The target is a response regulator, or possibly one domain of it, from an unclassified Nitrospira.

Target sequence: MRILVVEDDERIVAFMKRGLEAEDFTVDVALGTSQALDLINSQGYDLLIIDIYLGPDDGLEFCETLRQHHTHLPIVIMTAKGTLETDRTSKAAGANAYLAKPFAFQDLIETIARLGPEREPHDSVLELRSHPPSTPKTN

Starting binder: ESSKEIIEELLNLIKEFIERYGYEGARDNLMIVKSTLEYIIRRAFEKGKGLSEEDVEEYLEELESVIEEAEAAEQ

Predicted starting complex, target first:
């Protein structure tokens, strides 16, 4: 399974790439929408993971643009806010799922398994995956 | 590059990430990077990639210590 991660923070990308490779996925990374588009046009991807905030670029606008040409490509949005407004705007942009930060890496793996090529993509399946494990902030 | 070398490099990267942004500035992404490294450590053990149970425990303890120290410093 070939995945493209679109994320402008090289440090987060390093963890995500290594974590996804631990599941034997093939992972390419793009630090912005221009690089991502070049890769999508030259490669076949089974799933995209797109951060909503990409420095000067807007990940939702990028998702909207991609959906115009890729009707069934699974797209997972990573977002800083898991509100009803964020859920609605991600669905309107054509995302198949979104994960509100903070989330655990296991939630991403489970989302990929649900949307991966072994299942038919469900265009109407947008679920909140914003229930991270409690962090021990008060110990 | 061995699994131990990868894990140790990622531990150092978490420390650098926290130093650059502080705990509060890093908070939204810290769960992702922490849980990802935990995932990598456990999968390396499960796949027999040269980690003992003691190695796993030591790495997980070091990771938790790094996070706890960062939280305490931001009080």
């Amino acid at each position: 399974m070939r995945i493209l991660v679109v994320e402008d923070d090289e440090r987060i990308v390093a963890f995500m790439k290594r974590g996804l490779e631990a599941e034997d996925f093939t992972v390419d990374v793009a630090l912005g929408t221009s690089q991502a588009l070049d890769l999508i046009n030259s490669q076949g991807y089974d799933l995209l993971i797109i951060d909503i905030y990409l420095g000067p670029d807007d990940g939702l606008e990028f998702c909207e643009t991609l959906r115009q040409h890729h009707t069934h490509l699974p797209i997972v949005i990573m977002t800083a806010k898991g509100t009803l407004e964020t859920d609605r705007t991600s669905k309107a942009a054509g995302a198949n799922a979104y994960l509100a930060k903070p989330f655990a890496f296991q939630d991403l793996i489970e989302t990929i398994a649900r949307l991966g090529p072994e299942r038919e993509p469900h265009d109407s399946v947008l679920e909140l995956r914003s229930h991270p494990p409690s962090t021990p902030k008060t110990n | 590059e061995s699994s131990k070398e990868i894990i140790e490099e990622l531990l150092n990267l978490i420390k650098e990430f926290i130093e650059r942004y502080g705990y509060e500035g890093a908070r939204d992404n810290l769960m992702i990077v922490k849980s990802t490294l935990e995932y990598i450590i456990r999968r390396a053990f499960e796949k027999g990639k040269g980690l003992s149970e003691e190695d796993v425990e030591e790495y997980l303890e070091e990771l938790e210590s790094v996070i706890e120290e960062a939280e305490a410093a931001e009080q």

All structures and binding outcomes here are computed predictions, and none is measured in an experiment.

Problem: F17, in the binder's first helix, rests against the target's R11. Determine whether predicted binding rises after F17->E.

Solution: Yes, it rises, and this variant becomes the current lead. E17 still lies against R11 and adds a salt bridge, so pairing with the arginine's positive charge probably explains the gain.

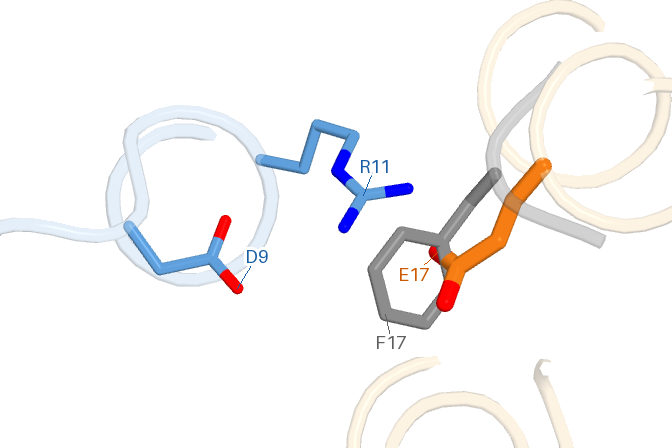
F17->E beside target D9 and R11, with the old side chain gray, the new one orange and target residues blue. In every panel, a dashed line is a polar contact in that particular model; only those that persist from model to model count as bonds in the text.

Problem: Y39, in the binder's second helix, hydrogen-bonds to target E23 and packs against it, F105, Q106 and I109. Could Y39->Q boost affinity?

Solution: No, predicted binding stays level, so Y39 remains. Glutamine keeps the hydrogen bond and the F105 contact. Small shifts elsewhere, including a backbone hydrogen bond between binder I32 and target F103, may offset the lost packing.

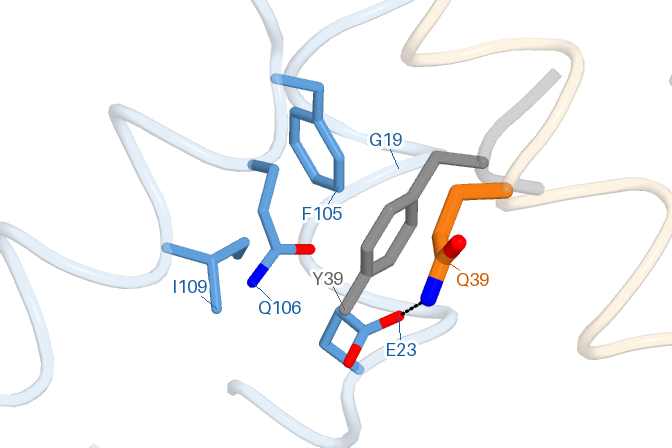
Y39->Q with target G19, E23, F105, Q106 and I109.

Problem: I40, in the second helix, sits against target R18 and G19. Would I40->S compromise the binder's hold?

Solution: Yes, the predicted hold is far weaker. The variant cannot be placed reliably on the target, so its contacts are unknown. Glycine has no side chain, and small, polar serine may fail to cover the surface G19 leaves open.

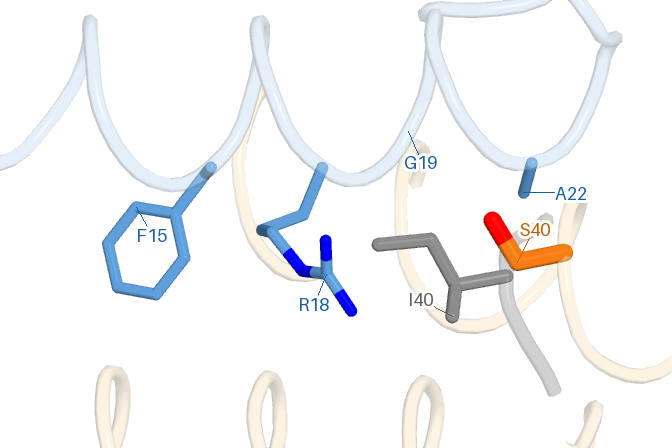
I40->S with target F15, R18, G19 and A22.

Problem: The current lead still has I40 against target R18 and G19. Determine whether binding rises after I40->M.

Solution: No, predicted binding falls. Methionine touches the same residues, so the contacts alone do not explain the drop. Its flexible chain may fit less snugly than branched isoleucine.

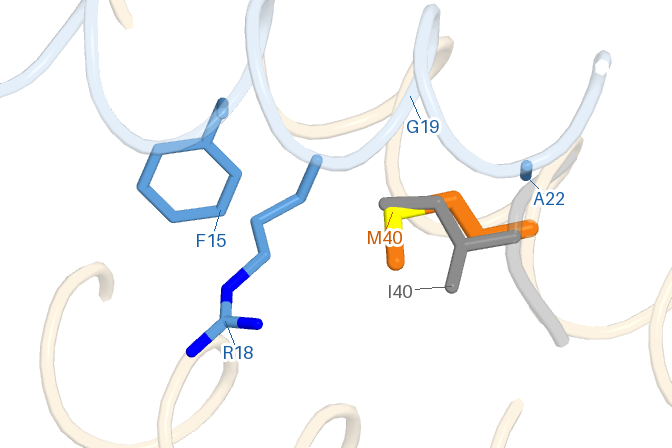
I40->M with target F15, R18, G19 and A22.

Problem: L10, in the first helix, lies against target F15 and R18. Could L10->F strengthen binding?

Solution: No, predicted binding drops sharply. F10 reaches both residues, but binder I14 loses its contact with F15. The bulky ring probably disturbs the packing around it.

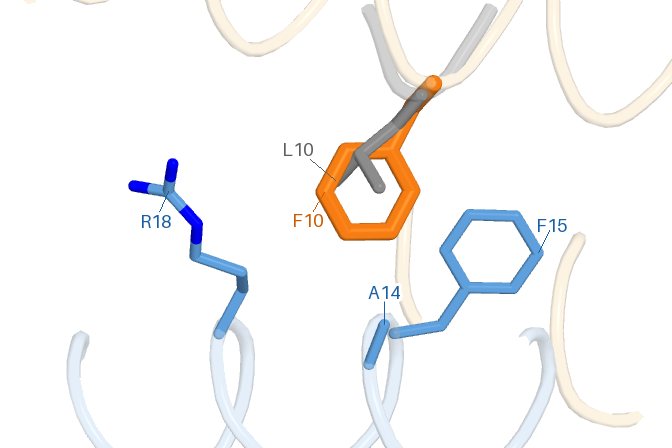
L10->F with target A14, F15 and R18.

Problem: D28, in the second helix, only grazes target P102. Would D28->T loosen the hold?

Solution: Unlikely; the modelled hold is about the same, and D28 stays. Threonine is just as marginal a contact for P102, which suggests this position contributes little.

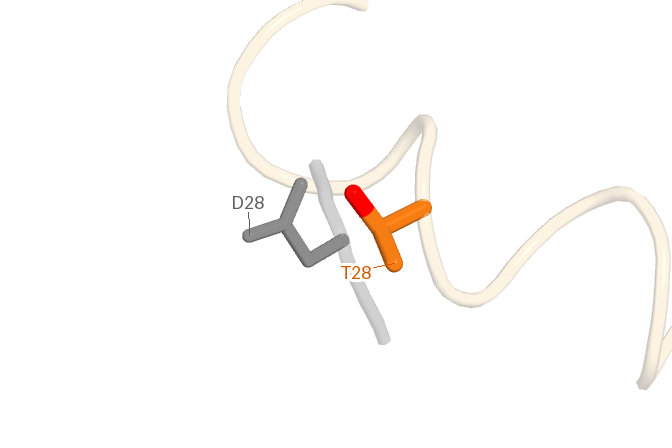
D28->T, with no target residue near enough to draw.

Problem: Binder I40 covers target R18 and G19 with a nonpolar side chain. Determine whether binding rises after I40->Q.

Solution: No, predicted binding falls steeply, leaving no trustworthy arrangement to inspect. Glutamine and serine differ in size yet both fare very poorly, which suggests that polarity itself is costly here.

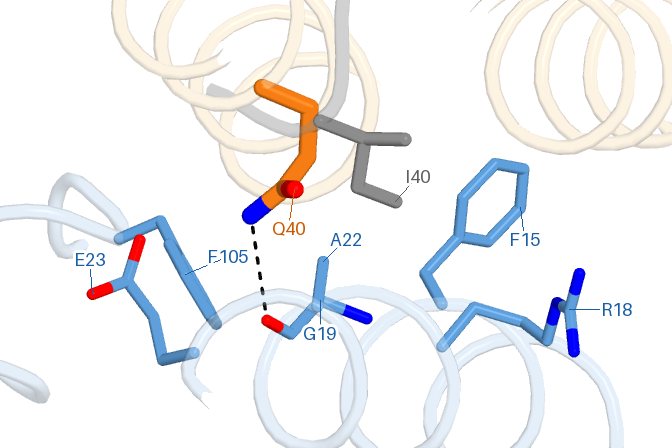
I40->Q with target F15, R18, G19, A22, E23 and F105.

Problem: V33, in the second helix, touches only F15 on the target. Could V33->M boost affinity?

Solution: Yes, predicted affinity improves, and M33 joins E17 in the current lead. Methionine reaches target R11 and I12 as well as F15. That wider coverage seems to outweigh the packing lost elsewhere, by binder E17 and Y21 on target R11 and by binder I32 on target K101.

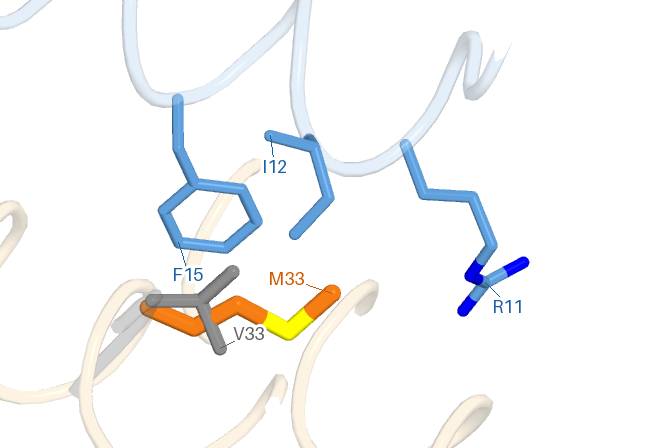
V33->M with target R11, I12 and F15.

Problem: M31, in the second helix, leans on the target's loop residues P102 and F103. Would M31->K compromise the hold?

Solution: Unlikely; the predicted hold hardly changes, and M31 stays. Lysine keeps both contacts, probably packing with its carbon chain while its charge stays in water.

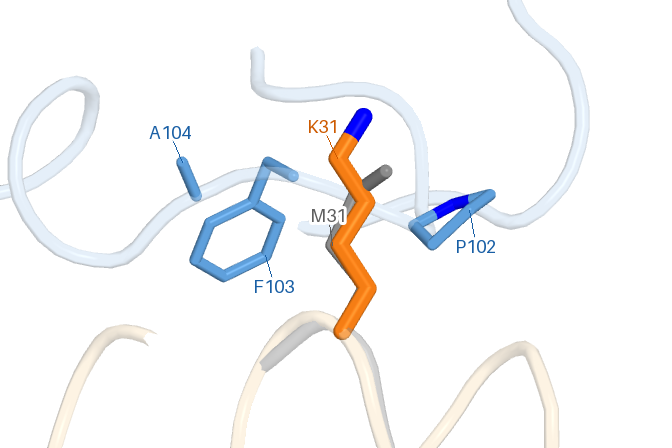
M31->K with target P102, F103 and A104.

Problem: R43, in the second helix, forms a salt bridge with target E23. Determine whether binding rises after R43->K.

Solution: No, computed binding stays flat, so R43 is kept. Lysine makes the same salt bridge, suggesting that either positive side chain serves.

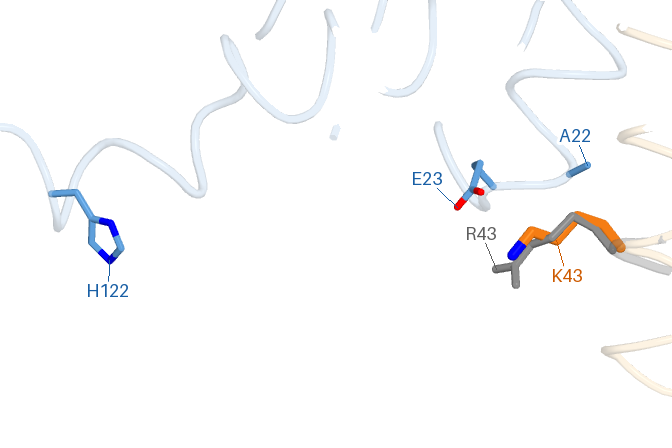
R43->K with target A22, E23 and H122.

Problem: R20, in the first helix, puts a positive charge near the target's positive R11. Could R20->F improve binding?

Solution: No, predicted binding stays level, and the mutation is not adopted. Phenylalanine removes the like charge but only brushes R11. Any relief may be offset by leaving an oily ring with little to pack against.

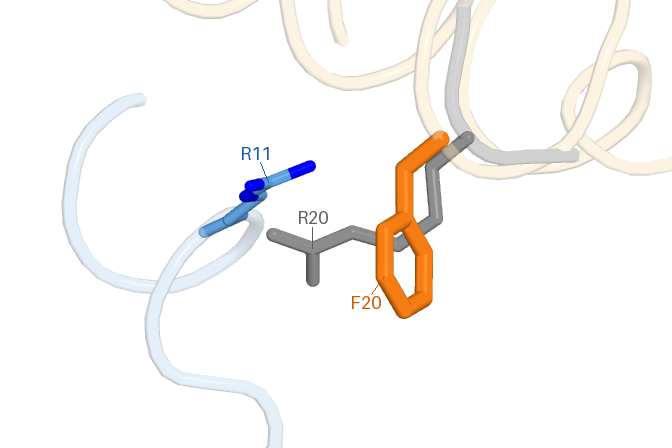
R20->F with target R11.

Problem: Binder L10 offers a nonpolar surface to target F15 and R18. Would L10->D weaken the hold?

Solution: Yes, the predicted loss is large. Aspartate still touches F15 and forms a salt bridge with R18, but binder E1 and E9 lose their bridges to that arginine, and binder I6 loses its packing there. One new charge pair apparently cannot repay the disruption and the cost of partly burying a charge.

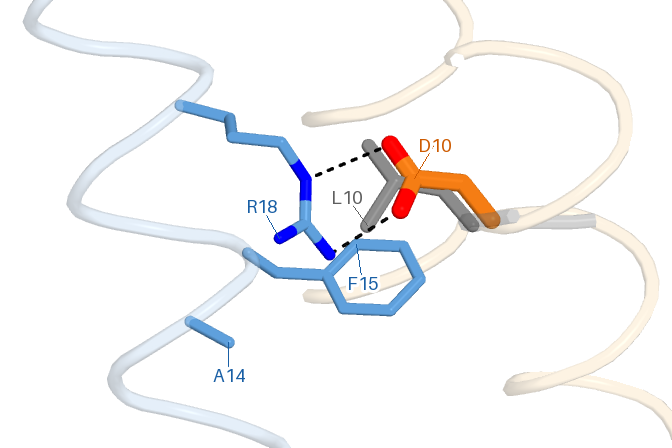
L10->D with target A14, F15 and R18.

Problem: Isoleucine has the same atoms as the binder's L10, which meets target F15 and R18. Determine whether binding rises after L10->I.

Solution: No, predicted binding falls. I10 keeps both contacts and binder I32 regains target K101, but binder N29 loses target I12 and binder M33 loses target R11. Branching closer to the backbone may shift how the helices sit.

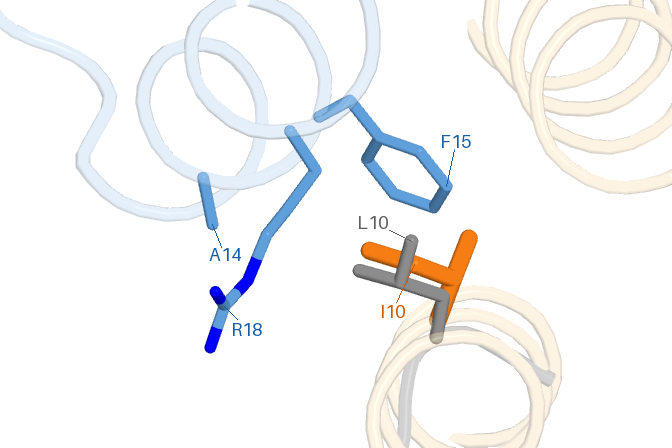
L10->I with target A14, F15 and R18.

Problem: Binder M33 spans target R11, I12 and F15. Could M33->L boost affinity?

Solution: No, it reduces predicted affinity. Leucine keeps I12 and F15 but misses R11. The shorter reach probably costs more than is recovered elsewhere, where binder E17, N29 and I32 pick up contacts with target R11, D9 and K101, respectively.

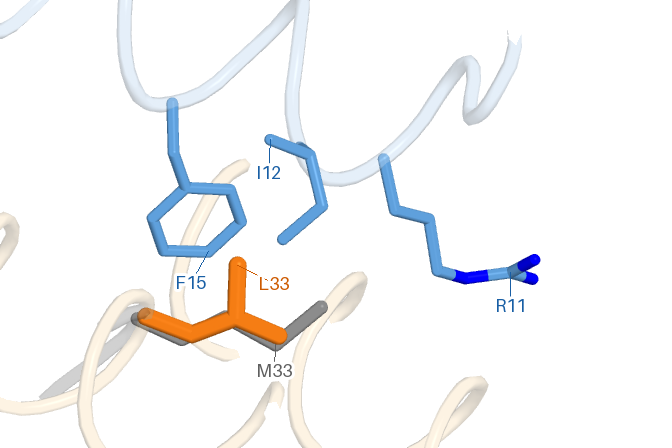
M33->L with target R11, I12 and F15.

Problem: Binder R20 still faces the like charge of target R11. Would R20->E compromise the hold?

Solution: Unlikely; the predicted hold tightens, and E20 joins E17 and M33 in the current lead. Glutamate forms a salt bridge with R11, binder L13 now touches that arginine, and binder N29 hydrogen-bonds to target D9. Turning repulsion into attraction probably drives the gain, even though binder E17 now sits near the negative D9.

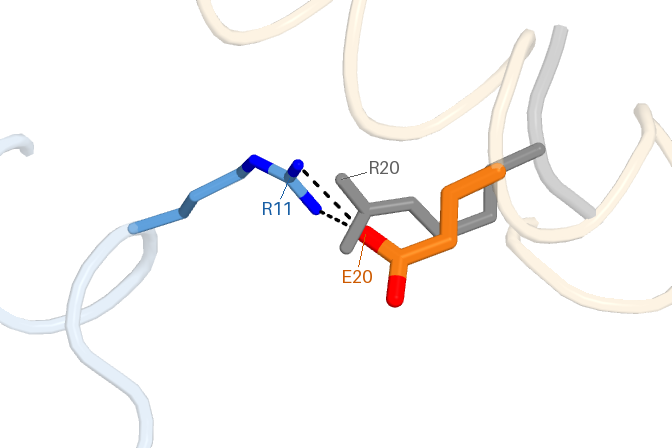
R20->E with target R11.

Problem: In the current lead, M31 contacts only target P102. Determine whether binding rises after M31->V.

Solution: No, modelled binding stays flat, and M31 remains. Valine also reaches P102. Together with the lysine variant, this points to a tolerant position.

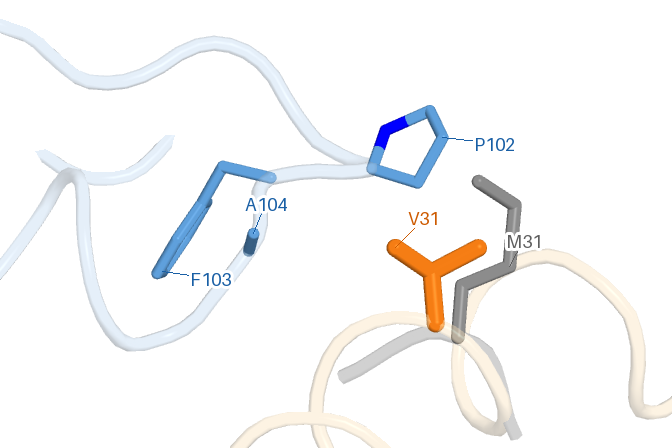
M31->V with target P102, F103 and A104.

Problem: Binder M33 lies across target R11, I12 and F15. Could M33->F strengthen binding?

Solution: No, predicted binding stays level, so M33 is kept. Phenylalanine covers the same residues, although binder N29 loses its hydrogen bond to target D9 and binder I32 slips off target I12. Reaching R11 may be what separates methionine and phenylalanine from valine and leucine.

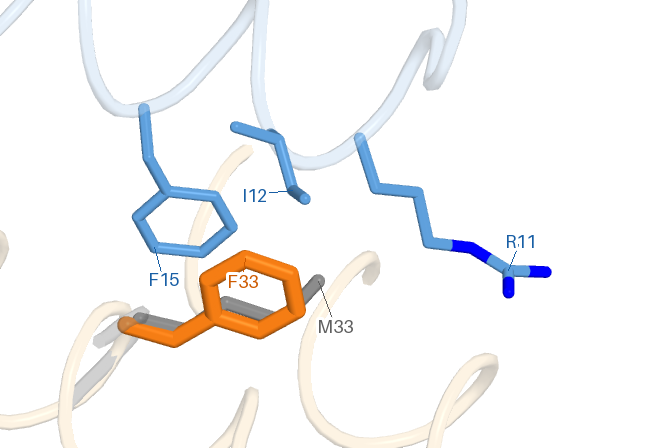
M33->F with target R11, I12 and F15.

Problem: I6, early in the first helix, rests on target R18. Would I6->V loosen the hold?

Solution: Unlikely; the hold is expected to stay about the same, and I6 remains. Valine preserves the R18 contact, so isoleucine's extra carbon seems dispensable.

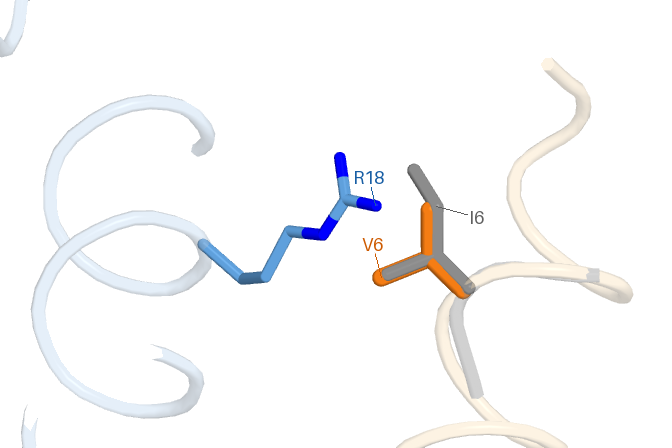
I6->V with target R18.

Problem: I32, in the second helix, touches target I12, K101 and F103. Determine whether binding rises after I32->M.

Solution: No, predicted binding stays flat, and I32 is retained. Methionine keeps K101 and F103 and trades I12 for target P102, apparently an even exchange.

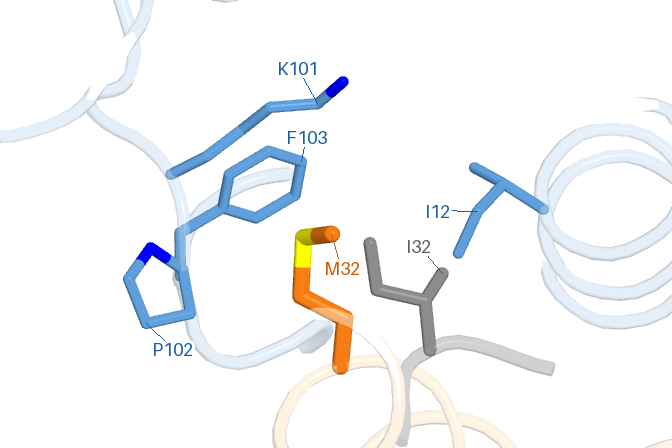
I32->M with target I12, K101, P102 and F103.

The best design overall carries F17->E/R20->E/V33->M. It is predicted to bind far better than the start, and its interface is modelled with confidence.

Final binder: ESSKEIIEELLNLIKEEIEEYGYEGARDNLMIMKSTLEYIIRRAFEKGKGLSEEDVEEYLEELESVIEEAEAAEQ

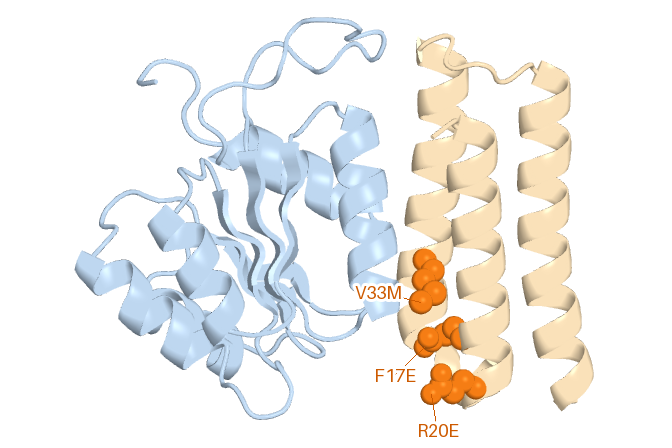
The whole final complex, with the target pale blue, the binder pale orange and side chains that differ from the start as orange spheres.

Against this target, the predictions favor a closely fitted nonpolar center bordered by complementary charges. Binder L10 against target F15 and R18, and binder I40 over target R18 and G19, are the most sensitive positions tested. Position 33 does best with a long or large nonpolar side chain, methionine or phenylalanine, that spans target R11, I12 and F15.

Around that center, the predictions favor glutamates at binder positions 17 and 20 to pair with target R11, while arginine or lysine at 43 pairs about equally well with target E23. Binder positions 6, 28, 31, 32 and 39 accept the mutations tried without a clear gain. The changes to avoid are polar side chains at 40, aspartate or a bulky ring at 10, and a shorter reach at 33. Even conservative swaps, isoleucine at 10 or methionine at 40, cost predicted affinity.